# Computed Edits to a Minibinder Against 4a-Hydroxytetrahydrobiopterin Dehydratase

The target was 4a-hydroxytetrahydrobiopterin dehydratase from Chloroflexota.

Target sequence: MSDVLLDHDQVRALLDEAGLTAWKVVENALERTFATEGWPTSLLLTNAIGYICEAAWHHADIHVSYNRVVVHLTTHSAGGITMKDVELARKIEEITMWRPAEGAALSGIQRPFVS

Starting binder sequence: SRLIIDFVAPEEDVRRLRALFDRELRAAVPPAIPIEFEERPATAADLEGIPDPDADELLQITLRFPADLPHALELRAIMRASEVVLEIDREYRQ

A model of the two together, with the target as the first chain:
Amino acid sequence: MSDVLLDHDQVRALLDEAGLTAWKVVENALERTFATEGWPTSLLLTNAIGYICEAAWHHADIHVSYNRVVVHLTTHSAGGITMKDVELARKIEEITMWRPAEGAALSGIQRPFVS
Amino acid sequence: SRLIIDFVAPEEDVRRLRALFDRELRAAVPPAIPIEFEERPATAADLEGIPDPDADELLQITLRFPADLPHALELRAIMRASEVVLEIDREYRQ
Repeated sequence: MSDVLLDHDQVRALLDEAGLTAWKVVENALERTFATEGWPTSLLLTNAIGYICEAAWHHADIHVSYNRVVVHLTTHSAGGITMKDVELARKIEEITMWRPAEGAALSGIQRPFVS
Repeated sequence: SRLIIDFVAPEEDVRRLRALFDRELRAAVPPAIPIEFEERPATAADLEGIPDPDADELLQITLRFPADLPHALELRAIMRASEVVLEIDREYRQ
């Protein structure tokens, strides 16, 4: 039931509704490619994603490079994309791409960081 | 693979890098969990975005953690791999 497979049209609709424009369907997984500015950023991001996946108790496959982190989400027991993957993608994007509001007390990073 | 880490290093340092991974990463993960250490000549694509790669013979090194890595070990593997990669990066790019 929670592991019901979503077809590609259902997944695209859910991604659009959630505003997850940087996520796409690749074969049987959701894919997000983060651009970074070097190893410290790539590894910080990977550790943050690991934390989020631990809290969600759902795996991500992660490919880490000097200037890039690629994340794939799929539900292996179902053989494809389920609502677990979509919900995890939304939380990953929300946390990793959060920036302080304009005018807030926090000024936020002033240079390119993660995209 | 559950976790893949790609990085570039001079060929002359491969033995030392393998020893570092054996000591710091392999030892932090149960021996039953296979971790692959692969190397190949670096291509132009591997070097894209890397500042000023001076060394004559660069290798692309890939660490792969298996797809069936127990969930309880994922954070540990990520942390230890991060420590090793940052030590290497400090040595070669700073």

All structures and outcomes here are computed: a structure prediction model's scoring of the interface, not an assay, decided each verdict, and whether any design really binds is unknown.

## 1. S82V and L86R

The first mutant changed two residues on the binder's helix 2. S82 lay against the target's L43 and hydrogen-bonded to its N47; L86 also rested on L43. The pair, S82V with L86R, was predicted to diminish binding severely, so the starting design remained the incumbent. V82 kept L43 but lost the hydrogen bond to N47, and R86 held no lasting contact. The likely reason is that valine cannot replace serine's hydrogen bond, while a charged arginine is a poor substitute for leucine beside a greasy L43.

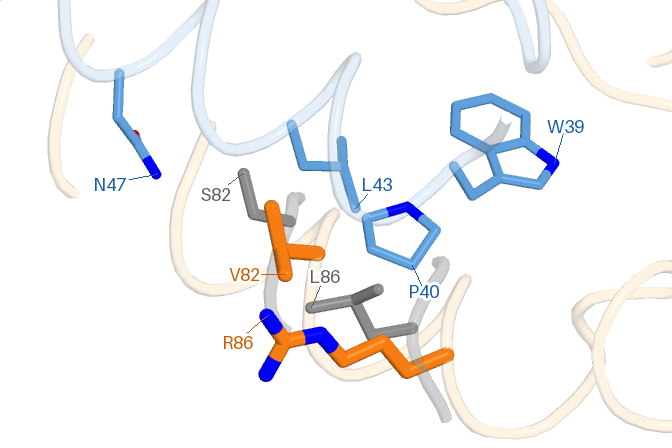
Close-up of S82V and L86R, with old side chains in gray, new ones in orange and the target's W39, P40, L43 and N47 in blue. Only one of the repeated predictions is pictured each time, with dashes for its possible hydrogen bonds; only those that persist from model to model count as bonds in the text.

## 2. P34E

The next mutant carried one edit, P34E, on the binder's strand 2. P34 had no lasting contact with the target. The edit came out behind the incumbent in the prediction and was dropped. E34 did not reach the target either, so the contacts do not explain the loss.

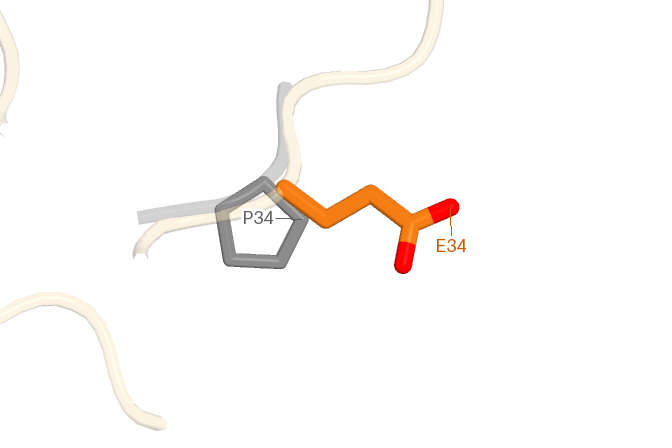
Close-up of P34E, where no target residue is close enough to be drawn.

## 3. I4S, D6H and E48L

Two of these edits sat on strand 1 and one in a loop. I4 paired backbone to backbone with the target's I62 and V64 and lay against H63. D6 paired with V64 in the same way, and also contacted and hydrogen-bonded to H63. E48 only grazed N67.

Together they underperformed the incumbent in silico, and none was kept. The backbone pairing survived, and S4 gained a hydrogen bond to H63, but H6 lost the one D6 had made. L48 formed a backbone hydrogen bond to N67. Neighboring L3, I5 and P51 each lost a contact. One plausible cost is the loss of aspartate's negative charge beside H63, though the three edits cannot be separated.

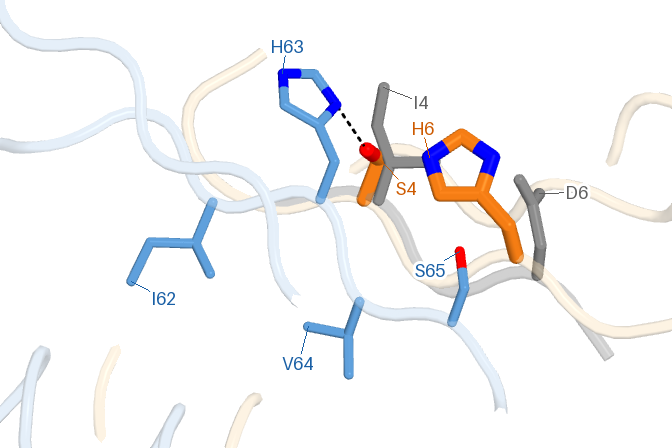
Close-up of I4S and D6H with the target's I62, H63, V64 and S65.

## 4. V8P, L75T and V85A

This mutant edited V8, on strand 1, and L75 and V85, on helix 2. V8 had no lasting contact. L75 lay against the target's G50 and E54, and V85 against W39 and L43.

The combination was predicted to boost binding, and all three edits were carried into a new incumbent. T75 now hydrogen-bonded to E54, A85 kept L43 but gave up W39, and P8 still touched nothing lasting. Threonine's polarity probably suits the charged E54 better than leucine's greasy side chain, but the trial did not show which edit earned the gain.

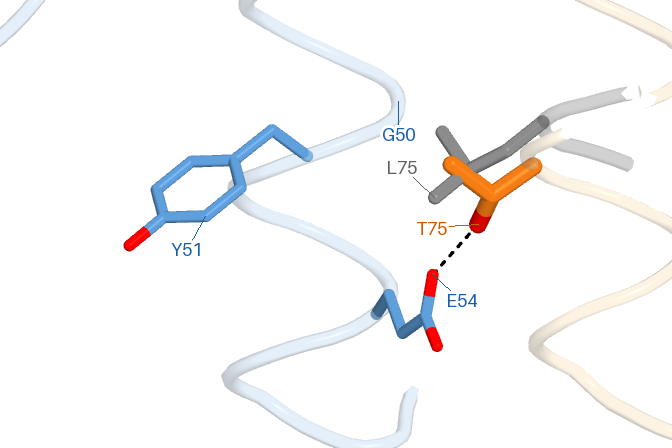
Close-up of L75T with the target's G50, Y51 and E54.

## 5. D6T, E48F and I50L

On strand 1, D6 now touched the target's S65 as well as H63, and kept its hydrogen bond to H63 and its backbone pairing with V64. In the loop, E48 made a backbone hydrogen bond to N67, and I50 lay against Y66.

The three edits were computed to be strongly unfavorable, and the incumbent stood. T6 kept both kinds of hydrogen bond but lost the closer contact with H63 and S65. F48's backbone bonded to R68 instead of N67, and L50 lost its hold on Y66. Threonine is smaller than aspartate and uncharged, which may account for part of the drop.

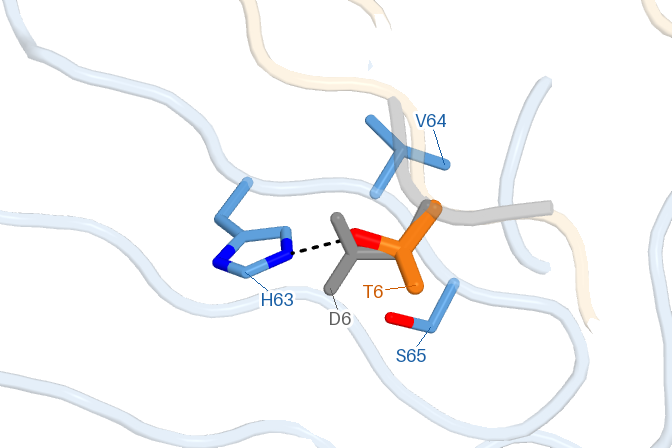
Close-up of D6T with the target's H63, V64 and S65.

## 6. S1D and R2P

Both edits fell at the start of strand 1. S1 rested on the target's H59. R2 formed a salt bridge and a backbone hydrogen bond with D61, and paired backbone to backbone with I62.

S1D with R2P was expected to hurt binding badly, and the incumbent was unchanged. Neither new residue could be placed reliably against the target in the model. Proline has no backbone hydrogen to donate and no positive charge to offer D61, so the change at position 2 is a reasonable suspect. The new negative charge at D1, near D61, may also have counted against the pair.

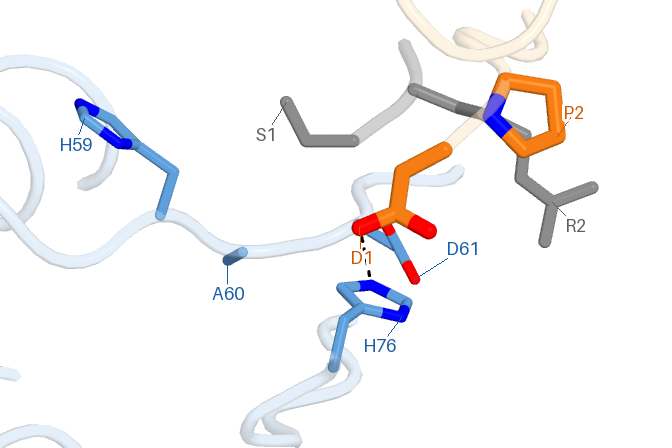
Close-up of S1D and R2P with the target's H59, A60, D61 and H76.

## 7. T75L and A85V

This mutant restored the starting residues at two helix 2 positions. T75 hydrogen-bonded to the target's E54 and lay against it, while A85 touched L43.

The pair came out behind in the prediction, so T75 and A85 stayed. L75 again covered G50 and E54 but lacked the hydrogen bond, whereas V85 regained W39 beside L43. Losing a polar partner for E54 could have outweighed the extra greasy contact, although the two edits were tested together.

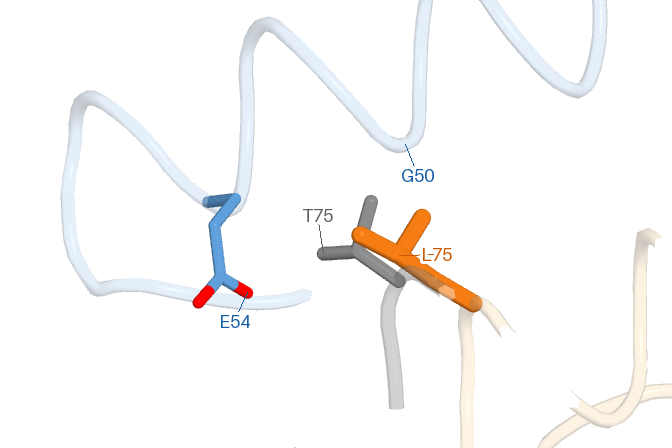
Close-up of T75L with the target's G50 and E54.

## 8. P34E and A45E

P34E returned, now joined by A45E in a loop. P34 still had no lasting contact with the target, and A45 made a backbone hydrogen bond to R68.

The pair outperformed the incumbent in silico, and both edits were carried forward. E34 again touched nothing, while E45 lay against R68 and formed a salt bridge with it. Opposite charges make A45E the more visible candidate for the gain, but it was never tried without P34E.

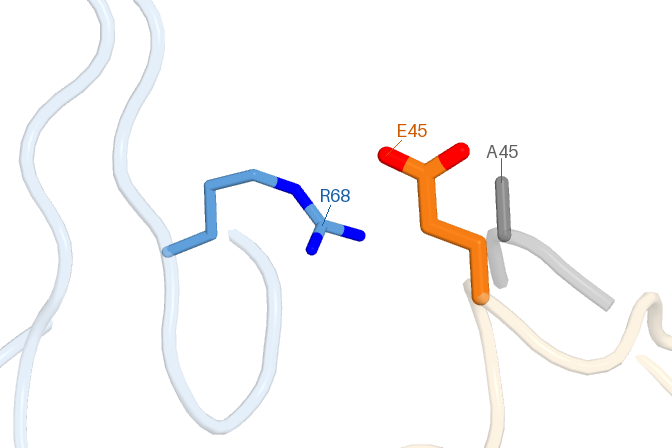
Close-up of A45E with the target's R68.

## 9. S1H and S82F

S1, on strand 1, rested on the target's H59. S82, on helix 2, touched L43 and hydrogen-bonded to N47.

Swapping in histidine and phenylalanine was predicted to diminish binding sharply, and the incumbent held. H1 stayed on H59. F82 covered L43, T46 and N47, yet lost the hydrogen bond to N47. As with S82V, a nonpolar side chain could not supply that bond, which may explain part of the loss despite the broader contact.

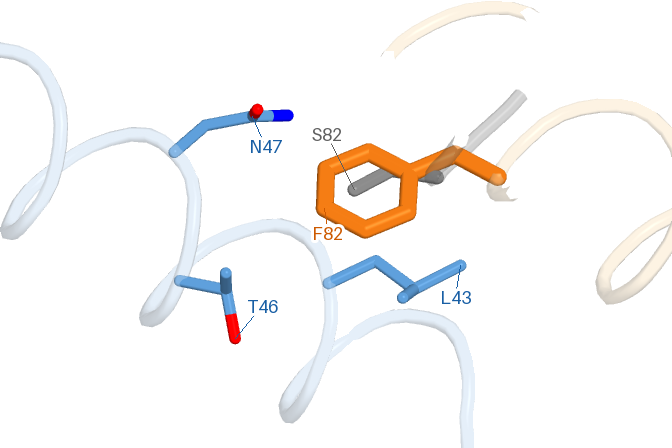
Close-up of S82F with the target's L43, T46 and N47.

## 10. E45D and M79H

E45, in its loop, held the target's R68 by contact and a salt bridge. M79, on helix 2, only brushed N47.

The prediction called this mutant level with the incumbent, and neither edit was adopted. D45 kept the salt bridge but not the closer contact, and H79 gained a hydrogen bond to N47. Aspartate carries the same charge on a shorter side chain, which fits a result with little change.

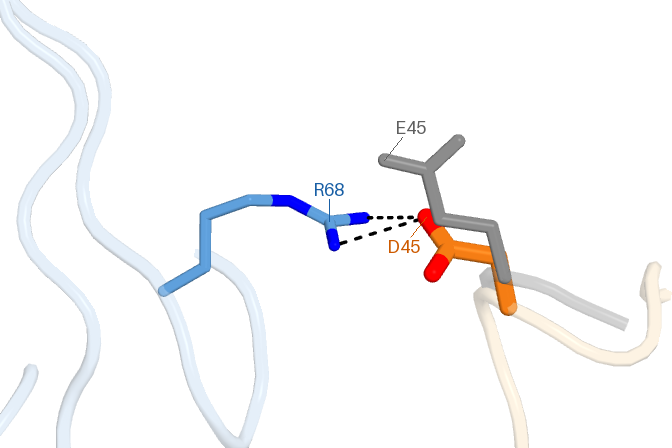
Close-up of E45D with the target's R68.

## 11. L73R and T75L

Both edits were on helix 2. L73 had no lasting contact with the target, and T75 hydrogen-bonded to E54.

This mutant was computed to be unfavorable, so the incumbent kept L73 and T75. R73 also found no partner. L75 spread over G50 and E54 without the hydrogen bond, just as when T75L was paired with A85V. The repeated loss fits a preference for a polar side chain beside E54, though L73R may have contributed.

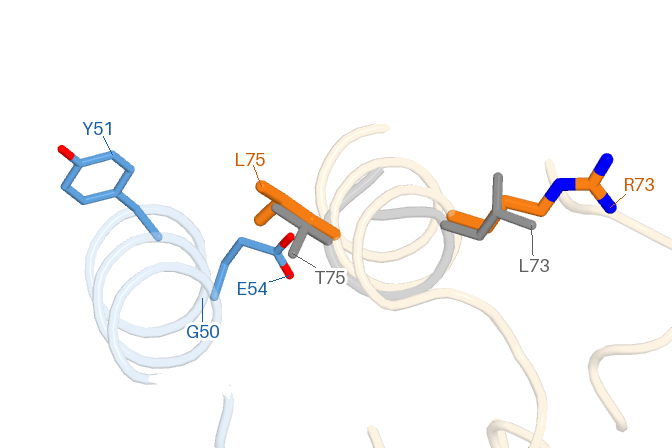
Close-up of L73R and T75L with the target's G50, Y51 and E54.

## 12. I4R and I78M

I4, in the middle of strand 1, paired with the backbones of the target's I62 and V64 and lay against H63. I78, on helix 2, made only glancing contact with T46, N47, G50 and I62.

The two edits were expected to hurt binding a great deal, and were discarded. R4 kept every contact listed for I4, while M78 grazed only N47 and I62. The contacts therefore explain little; a charged side chain in place of a greasy one at position 4 is a possible cause.

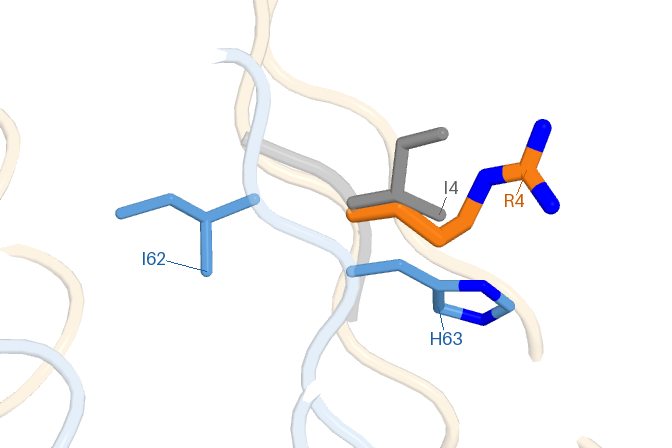
Close-up of I4R with the target's I62 and H63.

## 13. A85V

A single edit on helix 2 followed. A85 made slight contact with the target's L43.

A85V came out ahead in the prediction and was carried forward, returning position 85 to its starting residue. V85 lay against both W39 and L43, and nearby I5 and L86 gained contact with V64 and W39 respectively. Some contacts elsewhere were lost, including E45's close contact with R68. Valine's larger nonpolar surface probably suits W39 and L43 better than alanine's, and here no other edit shared the credit.

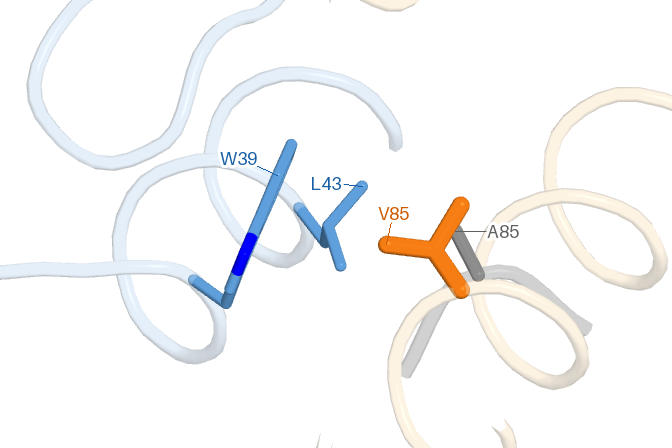
Close-up of A85V with the target's W39 and L43.

## 14. R2K, D6Y and A72K

R2 and D6 sat on strand 1, A72 on helix 2. R2 made backbone hydrogen bonds to the target's D61 and I62. D6 paired with V64, hydrogen-bonded to H63 and touched S65. A72 grazed E54.

The triple mutant underperformed the incumbent by a wide margin in silico, and nothing was kept. K2 lost the bond to D61, Y6 kept H63 but lost S65, and K72 had no lasting contact. Tyrosine is bulkier than aspartate and lacks its charge, a plausible part of the penalty.

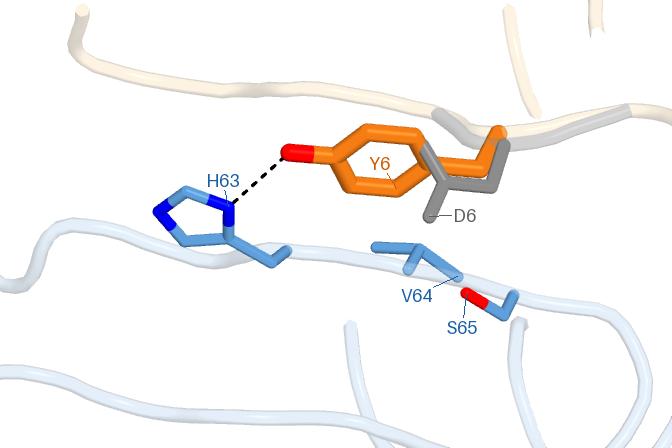
Close-up of D6Y with the target's H63, V64 and S65.

## 15. R2N, H71A and L86W

R2 again held D61 and I62 through its backbone. On helix 2, H71 lay against the target's E54, W57, H58 and H59, and L86 against W39, P40 and L43.

These edits were predicted to weaken binding greatly, leaving the incumbent in place. N2 kept both backbone bonds. A71 touched only W57, and W86 lost W39 while keeping P40 and L43. Alanine's small side chain covers far less than histidine's, so H71A probably contributed.

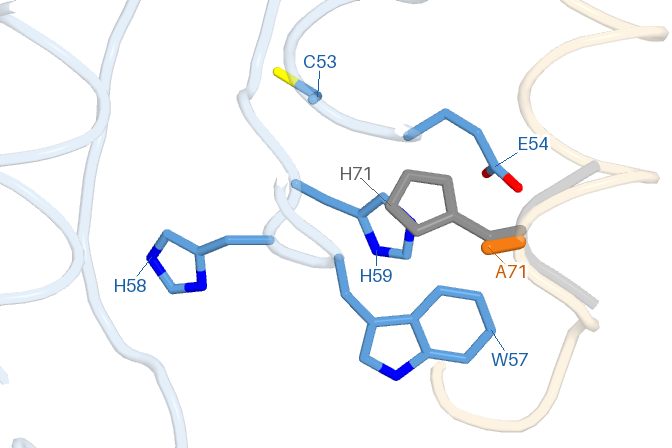
Close-up of H71A with the target's C53, E54, W57, H58 and H59.

## 16. D6Q and F7L

These strand 1 neighbors faced different parts of the target: D6 met H63, V64 and S65, while F7 lay against W39.

The pair was computed to be unfavorable, and D6 and F7 stayed. Q6 kept the backbone pairing with V64 and hydrogen-bonded to S65, but lost H63. L7 still rested on W39. Glutamine is polar but uncharged, so the missing negative charge near H63 may matter; leucine also gives up phenylalanine's aromatic ring beside W39.

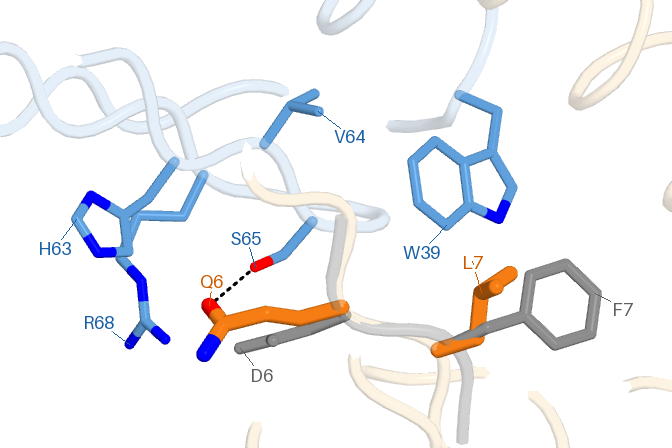
Close-up of D6Q and F7L with the target's W39, H63, V64, S65 and R68.

## 17. I5P

This mutant changed only I5, on strand 1, which lay against the target's W39 and V64.

I5P was expected to hurt binding severely, and the incumbent survived. P5 kept V64 but lost W39. R2 gained a salt bridge with D61, which evidently did not compensate. Proline is smaller than isoleucine and rigid, which may explain both the lost contact and the poor result.

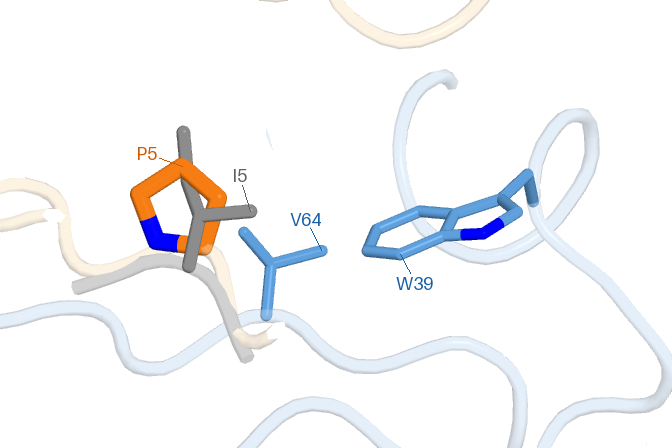
Close-up of I5P with the target's W39 and V64.

## 18. S1L and G49T

S1 rested on the target's H59, and G49, in a loop, lightly touched Y66 and N67.

The mutant fell far behind the incumbent in the prediction, and both edits were dropped. Yet L1 added a backbone hydrogen bond to H59, and T49 gained contact and hydrogen bonds with N67. Elsewhere I50 lost Y66, and H71 lost H58 and H59. Those losses may contribute, but the contacts do not settle why the drop was so large.

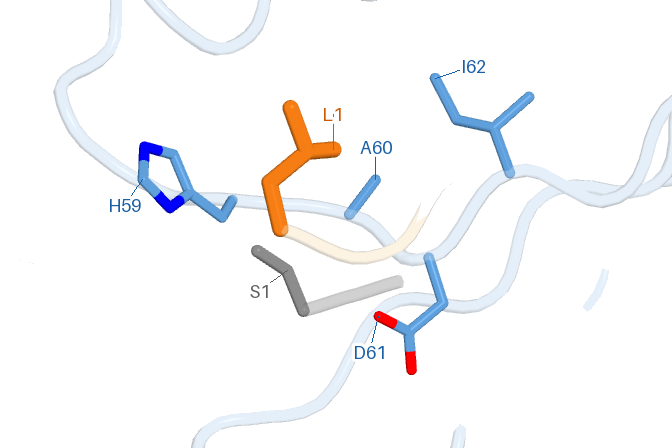
Close-up of S1L with the target's H59, A60, D61 and I62.

## 19. S1T, E48A and D89E

S1 touched the target's H59, E48 made a backbone hydrogen bond to N67, and D89, on helix 2, lay against W39.

Together the edits were predicted to diminish binding, and none was adopted. T1, A48 and E89 all kept their predecessors' contacts, and R2 and H71 even gained some. Nothing in the contacts accounts for the result.

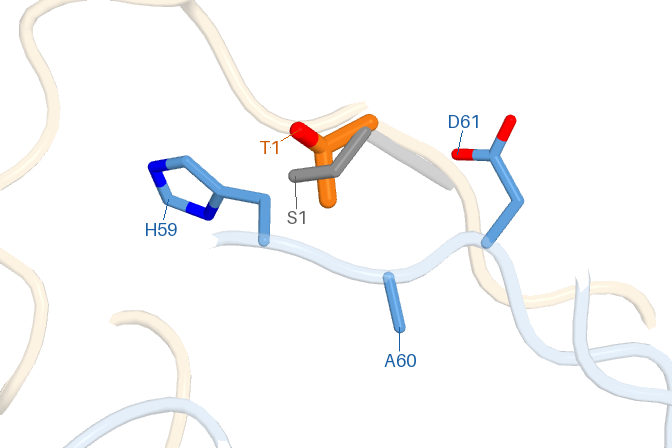
Close-up of S1T with the target's H59, A60 and D61.

## The final design

The best design overall was the incumbent set by A85V. Relative to the start it carried V8P, P34E, A45E and L75T, with V85 restored, and it was predicted to be far better than the starting design.

Final binder sequence: SRLIIDFPAPEEDVRRLRALFDRELRAAVPPAIEIEFEERPATAEDLEGIPDPDADELLQITLRFPADLPHALETRAIMRASEVVLEIDREYRQ

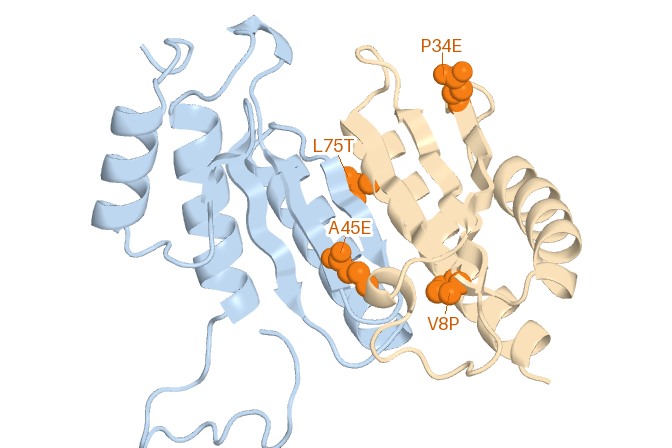
The whole final complex, with the target in pale blue, the binder in pale orange and the side chains that differ from the start as orange spheres.

## What this target wants from a binder

The predictions favor a strand that pairs with the target's D61 to V64 stretch through R2, I4 and D6. Position 4 seems best left greasy, and D6 best left alone: histidine, threonine, tyrosine and glutamine all appeared in losing mutants, though always with other edits. Proline is best avoided at position 5, where it was tested alone, and probably at position 2.

Around W39, P40 and L43, the predictions favor nonpolar side chains: I5, F7, V85 and L86. The clearest evidence is A85V. Arginine at 86 looks unwise, and tryptophan there also lost, in company.

Nearby, S82 offers N47 a hydrogen bond that valine and phenylalanine could not. Beside E54, T75 appears preferable to leucine, and H71 is worth keeping for its broad contact with E54, W57, H58 and H59. I50 and P51 supply nonpolar contact to Y66.

An acidic residue at position 45 is a reasonable offer to R68, with some doubt: its gain came alongside P34E, and the final model no longer shows E45 in lasting contact. S1 also seems best kept, although its replacements always came with other edits and their contacts with H59 often looked sound. A fuller set of contacts did not guarantee a better prediction.